Side-chain substitutions in a minibinder against a NIPSNAP domain

The target is a NIPSNAP domain-containing protein from Deltaproteobacteria bacterium RBG_16_71_12, and the sequence may be one domain of it. The binder has 84 residues. Every structure and binding effect here is computed, and none is measured.

Target: MYLITRTATLKNASITPKALGWAKEIAGYVNKNYPGFDVQVGLEMFGHARVHWSYSAPTLEKLETANAKLIQDQKYWAMIETAKEFWVDGSLKDTIVMVVP

Starting binder: EIRITFTIDFADGNPRRIARRIRRQLRRAMRMLRALNESGEDDESSEEMKERLREIARFLFRRLRRVLAGDGSFFFFFFFFSSN

Structure prediction before any mutation:
Amino acid sequence: MYLITRTATLKNASITPKALGWAKEIAGYVNKNYPGFDVQVGLEMFGHARVHWSYSAPTLEKLETANAKLIQDQKYWAMIETAKEFWVDGSLKDTIVMVVP
Amino acid sequence: EIRITFTIDFADGNPRRIARRIRRQLRRAMRMLRALNESGEDDESSEEMKERLREIARFLFRRLRRVLAGDGSFFFFFFFFSSN
Repeated sequence: MYLITRTATLKNASITPKALGWAKEIAGYVNKNYPGFDVQVGLEMFGHARVHWSYSAPTLEKLETANAKLIQDQKYWAMIETAKEFWVDGSLKDTIVMVVP
Repeated sequence: EIRITFTIDFADGNPRRIARRIRRQLRRAMRMLRALNESGEDDESSEEMKERLREIARFLFRRLRRVLAGDGSFFFFFFFFSSN
């Protein structure tokens, strides 16, 4: 099993409600149209204004399969474009935790 | 259970920096795999760890190829395009 977290840094604190709303819309879209990941949204409370999208996959193949479809999903890309102004450029980071029983 | 963390920083969208970050993580996964192979341990836990390491190494290698090919998509659920 793999636990995945994506983080991005807000440009400023004043846009937090809008950015969280958008982050939740993206997560909801993914959860509805690409089920099995259960994407959760979180906000860092201390030191940094970062939003987290956290999810899991049983295999990286399932993640790659969903990503391949998502790249071709024009509605998803349209949603991404609406939020360019929220995030510090280049602040995106992915963390993958490999869980071995 | 054992948890191993791999981190990819998308550093301002610069493909060369992203590729360097991916290569670092790929080398780390490969070093762990070599160490397990050289240990001679073949129990169920060790074999599971090796298979997981092979899986993430393949994943990282595919990502590296995409970045080096100039493919603008970074193959995670949420993409943020950076300008330039």

The binder's first strand lies along the target's last strand, with backbone hydrogen bonds from binder I2, I4, F6, I8 and F10 to target V100, M98, I96, D94 and L92, respectively. Its second helix covers target Y2, L60, L63, M98 and V100, and binder R63 forms a salt bridge with target E64. A phenylalanine-rich tail reaches target residues including W53, Y55 and Y76. Each round makes substitutions in the baseline, the best design up to that point, and is compared with it.

Round 1. What does F75L do in the binder's tail, where F75 only grazes target N67? Prediction: The substitution is harmless, and the baseline stays. Leucine grazes N67 too, suggesting that the aromatic ring contributes little.

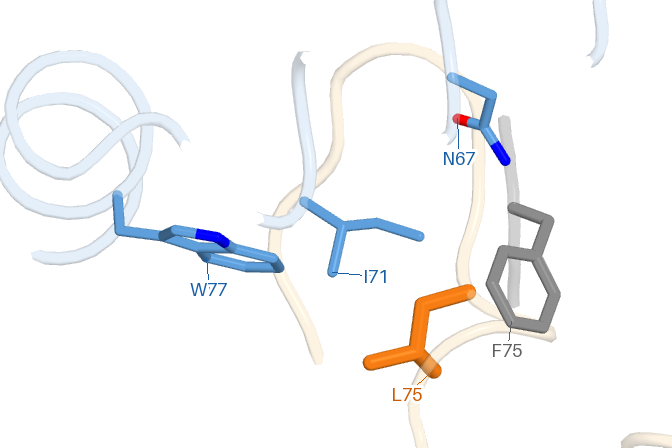
F75L near target N67, I71 and W77, with the old side chain gray, the new one orange and target residues blue. Dashes in these pictures mark polar contacts in a single prediction; the text follows the consensus of the predictions, so the two can differ.

Round 2. Binder F10, just past the first strand, bonds to the backbone of target L92 and rests against L92 and D94. How does F10Y fare? Prediction: It is predicted to improve binding and becomes the baseline. Tyrosine keeps those contacts, adds packing on target K93 and hydrogen-bonds to D94. Its hydroxyl probably suits the nearby carboxylate while the ring preserves the fit.

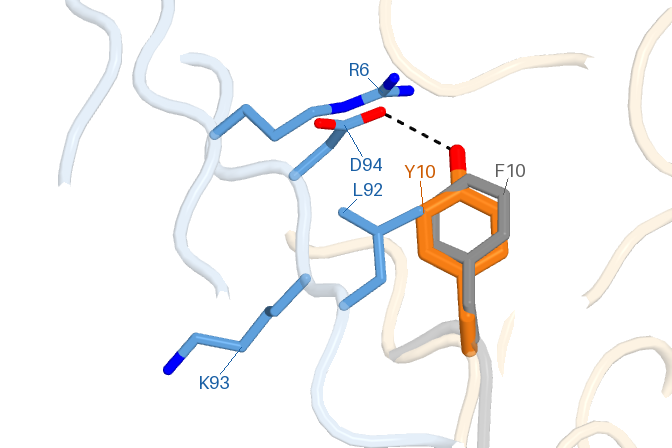
F10Y with target R6, L92, K93 and D94.

Round 3. Binder E55, in the second helix, lies against target Y2 and L60, hydrogen-bonding to Y2 and the L60 backbone. What follows from E55I? Prediction: The predicted effect is negative, so E55 stays. Isoleucine still touches L60 but loses Y2 and cannot make the side-chain hydrogen bonds, which probably matter more here than added hydrophobicity.

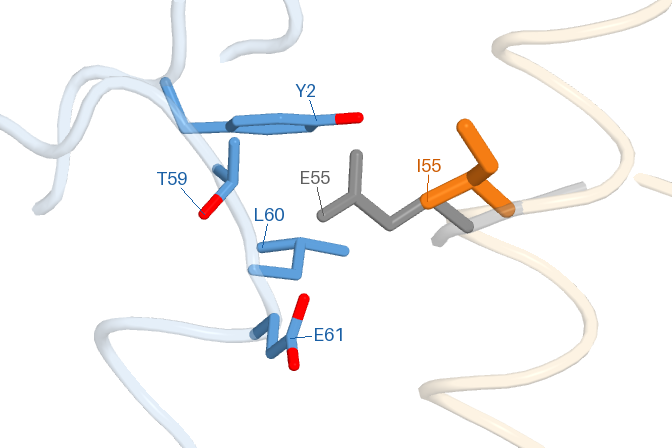
E55I with target Y2, T59, L60 and E61.

Round 4. What happens with E1L, F6Y and A11H together? Binder E1 brushes target V99 to P101, F6 pairs with the backbone of target I96, and A11 skims target D89 to L92. Prediction: The trio comes out far behind in the prediction and is dropped. No reliable pose emerges, so there are no new contacts to interpret, and no single substitution can be blamed.

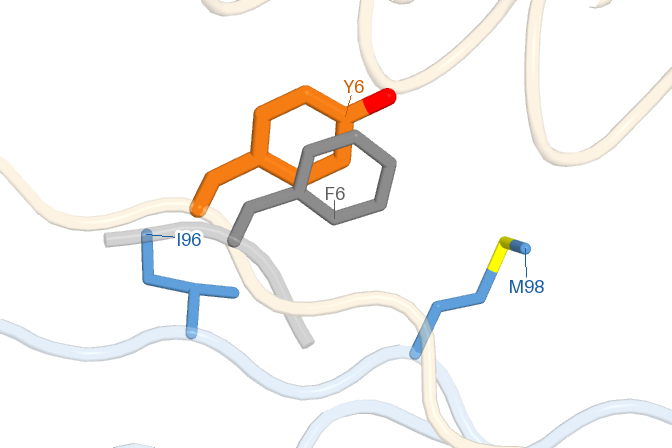
F6Y with target I96 and M98.

Round 5. Binder F80, in the tail, makes only faint contact with target I80. Does F80Y matter? Prediction: It is neutral in the prediction and is not kept. The tyrosine finds no consistent partner, so its hydroxyl seems to have little to offer.

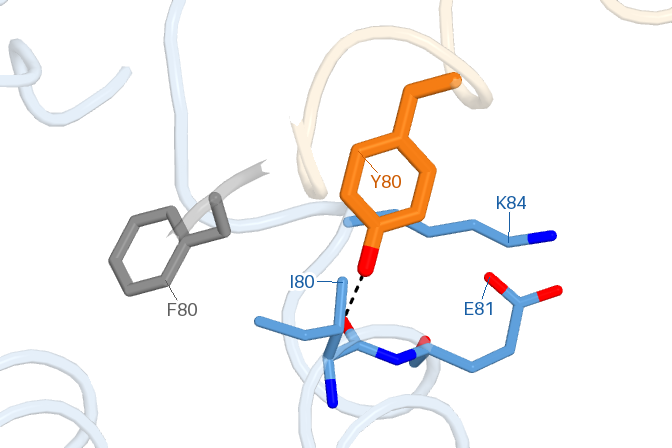
F80Y with target I80, E81 and K84, the old binder overlaid on the new pose.

Round 6. How do I2L, F78T and N84E fare together? Binder I2 pairs with the backbone of target V100; in this baseline's tail, F78 grazes target W77 and N84 has no lasting contact. Prediction: The set is predicted to impair binding and is discarded. L2 keeps the backbone bond, T78 brushes target R6 and L92, and E84 stays free. These contacts do not explain the loss.

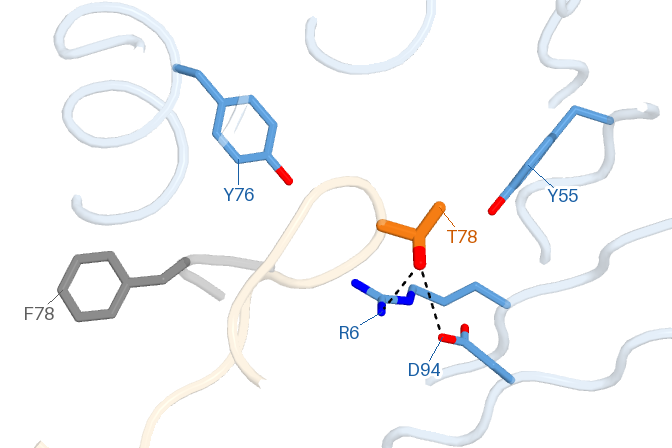
F78T with target R6, Y55, Y76 and D94, the old binder overlaid on the new pose.

Round 7. Binder I8, in the first strand, bonds to the backbone of target D94. What does I8L change? Prediction: The predicted effect is negligible, and I8 remains. Leucine makes the same bond, as expected for a main-chain interaction between strands.

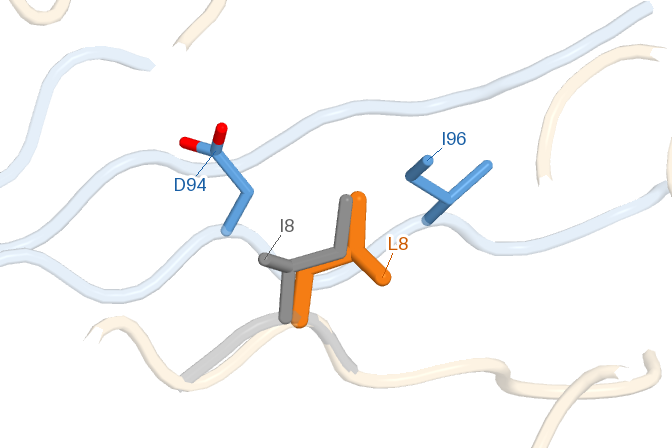
I8L with target D94 and I96.

Round 8. What comes of combining T7I, L53F and F76L? Binder T7 in the strand rests on target K93, L53 in the helix rests on target M98, and F76 in the tail has no regular partner. Prediction: The combination is predicted to be harmful and is set aside. I7 and F53 keep their partners, while L76 bonds through its backbone to target R6 and touches Y55, L63, N67 and L70. Binder E48 loses target V100 and P101. The cause is unresolved, but new contacts clearly do not guarantee a predicted gain.

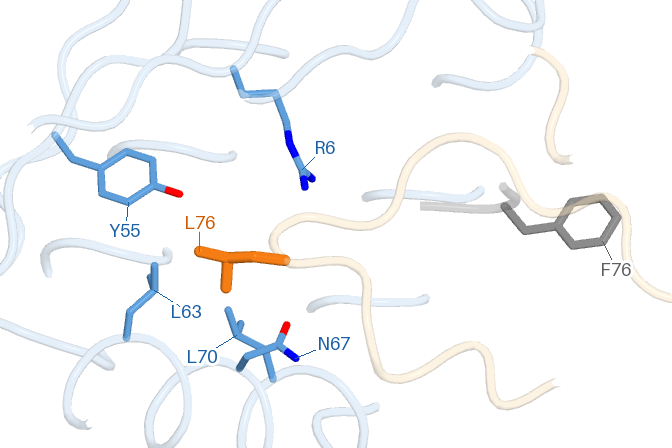
F76L with target R6, Y55, L63, N67 and L70, the old binder overlaid on the new pose.

Round 9. Binder R52, in the second helix, has a backbone hydrogen bond to target Y2 and lies across M98 and V100. What is the effect of R52S? Prediction: The two come out level in the prediction, so R52 stays. Serine keeps the bond and M98 but loses V100. Arginine's positive charge appears dispensable.

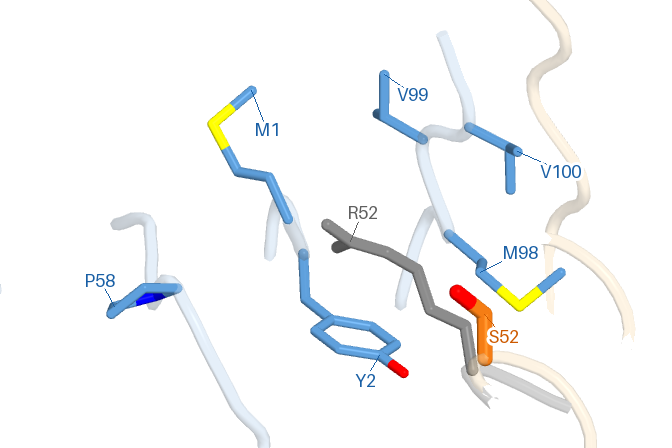
R52S with target M1, Y2, P58, M98, V99 and V100.

Round 10. Binder Y10 sits against target L92, K93 and D94, hydrogen-bonding to D94 and the L92 backbone. How does Y10R compare? Prediction: It is predicted to impair binding severely, and Y10 stays. No dependable pose is found. Although arginine could in principle pair with D94, the ring shared by phenylalanine and tyrosine may be what this site needs.

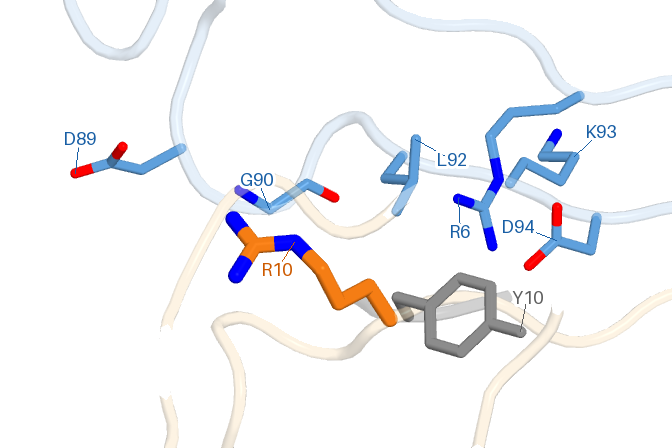
Y10R with target R6, D89, G90, L92, K93 and D94.

Round 11. Binder G13, in the loop after the first strand, has no persistent target contact. What does G13N bring? Prediction: It is predicted to be helpful and joins the baseline. Asparagine hydrogen-bonds to target D89, plausibly tethering this loop, although binder T5 loses target V97 and binder E48 loses target P101.

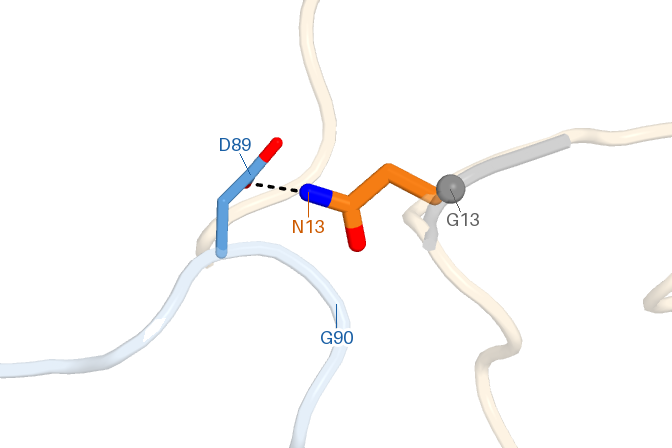
G13N with target D89 and G90.

Round 12. In this baseline, binder F78 lies against target R6 and W53, with backbone bonds to target R6 and Y76. What happens with F78G? Prediction: Predicted binding is about unchanged, and F78 is retained. Glycine keeps only the bond to Y76. The tail's contacts vary between models, so it may be able to compensate for a missing ring.

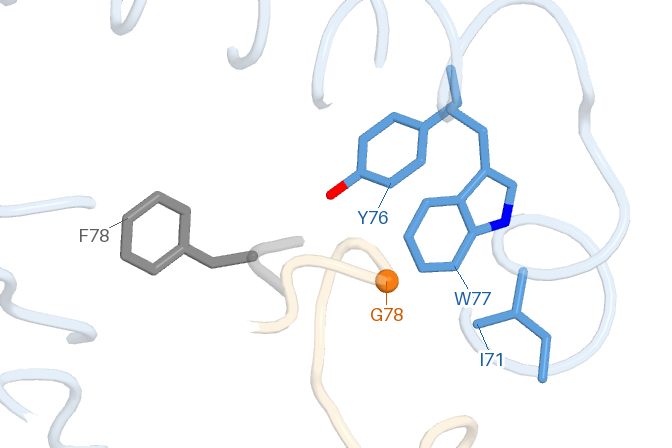
F78G with target I71, Y76 and W77, the old binder overlaid on the new pose.

Round 13. Binder M49, in the second helix, rests on target V100. How does M49F do? Prediction: It is predicted to be harmless and is not adopted. Phenylalanine reaches target M98 as well as V100, while binder E48 loses V100, so the changes may cancel.

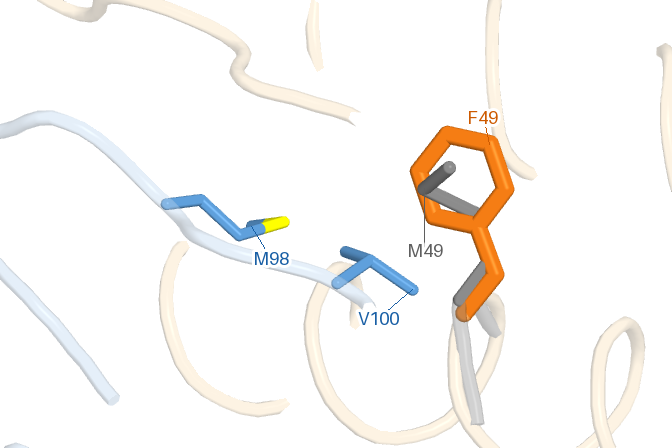
M49F with target M98 and V100.

Round 14. Binder R3, in the first strand, lies against target V97. What does R3Y do? Prediction: The predicted effect is strongly negative, so R3 stays. Tyrosine touches both V97 and V99, which leaves the loss unexplained by contacts. Arginine's charge or flexibility may matter.

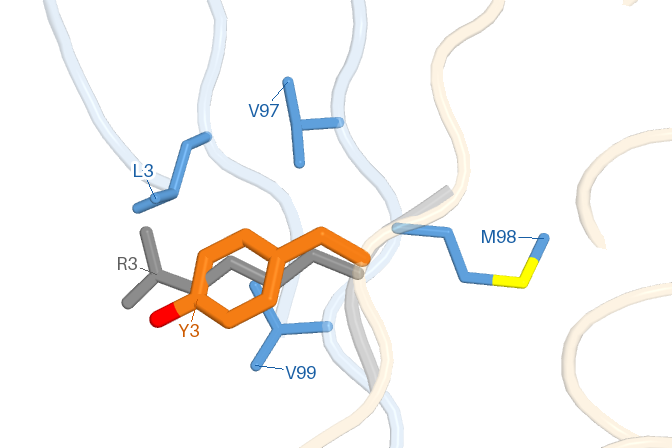
R3Y with target L3, V97, M98 and V99.

Round 15. What is the joint effect of R52Y, F74V and F80Y? Binder R52 touches target Y2, M98 and V100, with hydrogen bonds to Y2 and the P58 backbone. In the tail, F74 grazes target N67 and F80 rests on target W87. Prediction: The set comes out ahead in the prediction, and all three enter the baseline. Y52 keeps Y2, M98 and V100, adds P101 and bonds to the backbone of target M1 in place of P58. V74 has no regular contact, and Y80 lies on target W77. A ring spanning the target's two chain ends is a plausible contributor, and F80Y alone was neutral earlier, but Y52's share is not isolated.

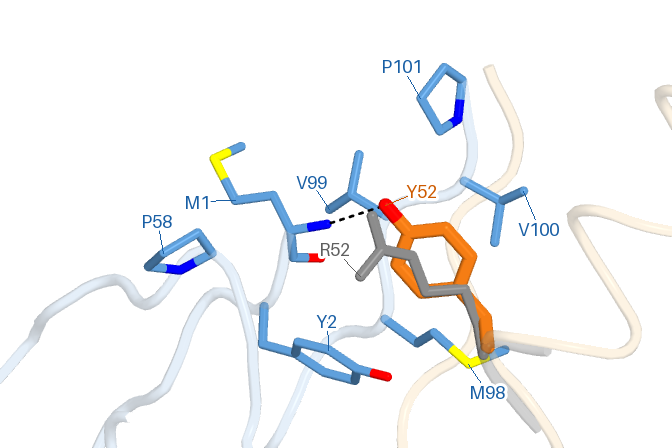
R52Y with target M1, Y2, P58, M98, V99, V100 and P101.

Round 16. How do R3Y, F6Y and N13I fare together? Binder R3 touches target V97 and V99, F6 pairs with target I96 and touches M98, and N13 bonds to target D89. Prediction: They are predicted to be very harmful and are discarded. The pose shifts: Y3 keeps only V97, Y6 packs on I96 instead of M98, and I13 loses D89. Binder I2 also loses its backbone bond to target V100. R3Y, damaging alone in the prediction, could account for much of this; F6Y is never tested alone.

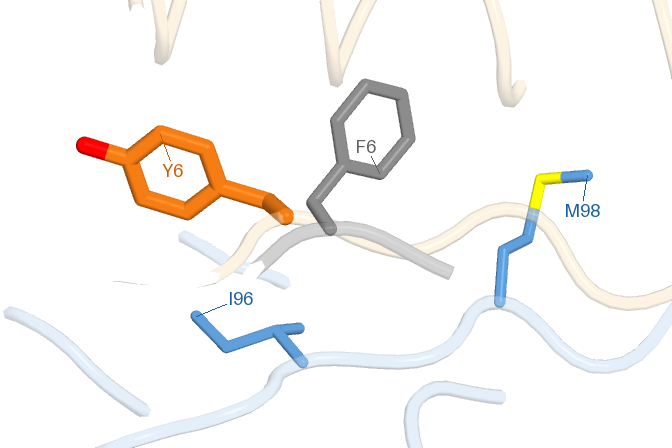
F6Y with target I96 and M98.

Round 17. What follows from N13Y, at the binder loop position that hydrogen-bonds to target D89? Prediction: It comes out behind in the prediction, and N13 stays. Like glycine and isoleucine, tyrosine makes no lasting contact here. Asparagine's short amide probably has the reach and geometry to meet D89.

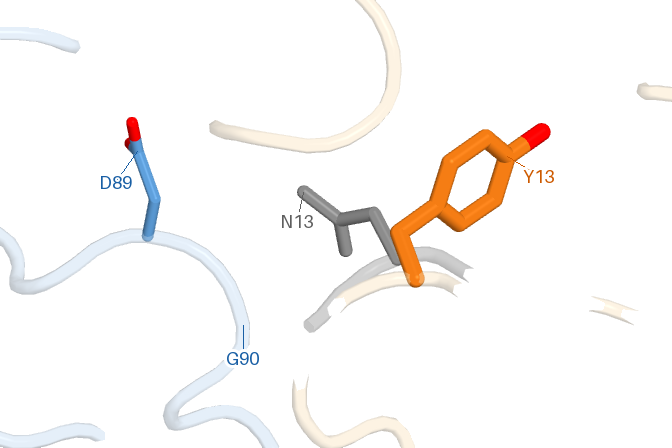
N13Y with target D89 and G90.

Round 18. Binder F76, in the tail, now rests on target R6. What does F76P change? Prediction: The predicted effect is neutral, and the baseline stands. Proline exchanges that packing for a backbone hydrogen bond to R6, so the ring seems optional.

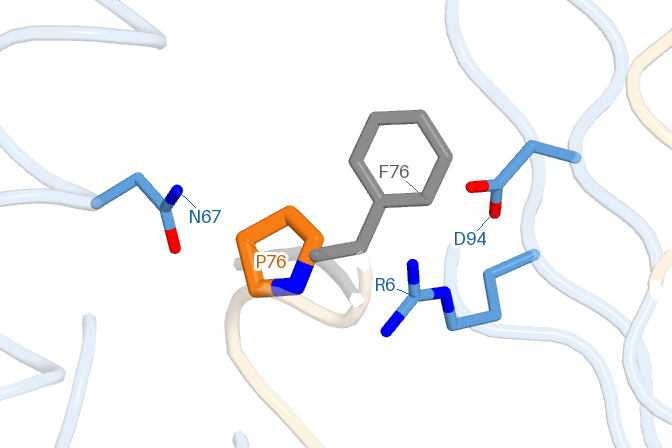
F76P with target R6, N67 and D94.

Round 19. Binder S73, leading into the tail, touches target I71. How does S73F compare? Prediction: It makes little difference to predicted binding and is not kept. Phenylalanine finds no consistent partner, suggesting that the I71 contact counts for little.

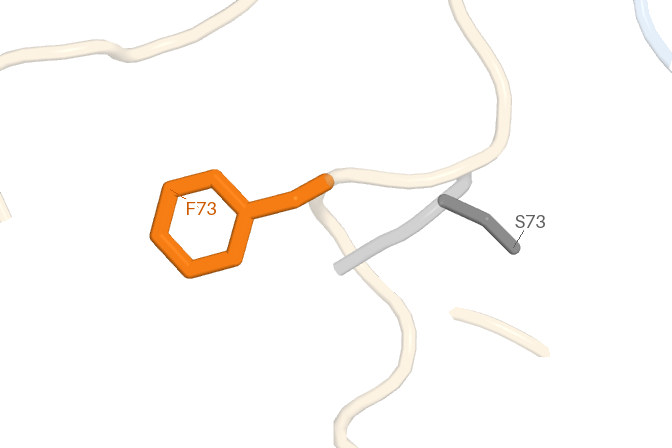
S73F, with the old binder overlaid on the new pose and no target residue near enough to draw.

The best design overall comes from round 15 and carries F10Y, G13N, R52Y, F74V and F80Y. It comes out far ahead of the start in the prediction, with a confidently modelled interface.

Final binder: EIRITFTIDYADNNPRRIARRIRRQLRRAMRMLRALNESGEDDESSEEMKEYLREIARFLFRRLRRVLAGDGSVFFFFFYFSSN

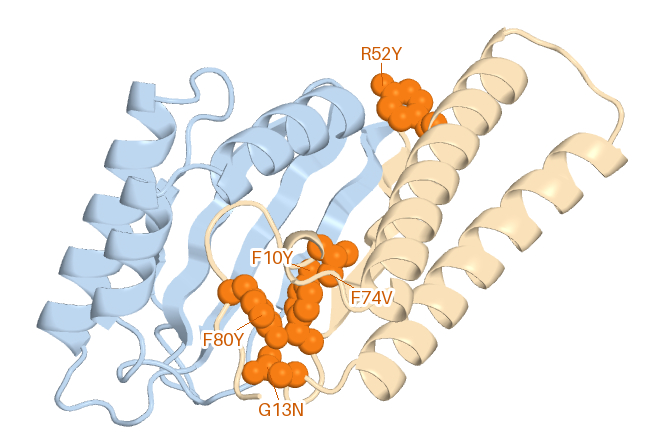
The final complex, with the target pale blue, the binder pale orange and side chains that differ from the start as orange spheres.

The predictions favor a binder that pairs its backbone with target L92 to V100 and holds arginine rather than tyrosine at position 3. Beyond that strand, they favor an aromatic ring at binder position 10, with tyrosine bonding to target D94, and asparagine at 13 for target D89.

On the helix, they favor glutamate at 55, hydrogen-bonded to target Y2 and L60. Tyrosine at 52 over target M98, V100 and P101 is supported only as part of a group. Hydrophobic binder I56 and F59 cover target L60 and I96, and binder R63 and R66 pair with target E64, though these positions are untested. Binder F77 and F79, also untested, lie against target residues including Y55 and W53, while the single substitutions tried in and beside the tail change little.

The predictions argue against tyrosine at binder position 3, arginine at 10, tyrosine at 13 and isoleucine at 55, and give weaker grounds for caution about tyrosine at 6.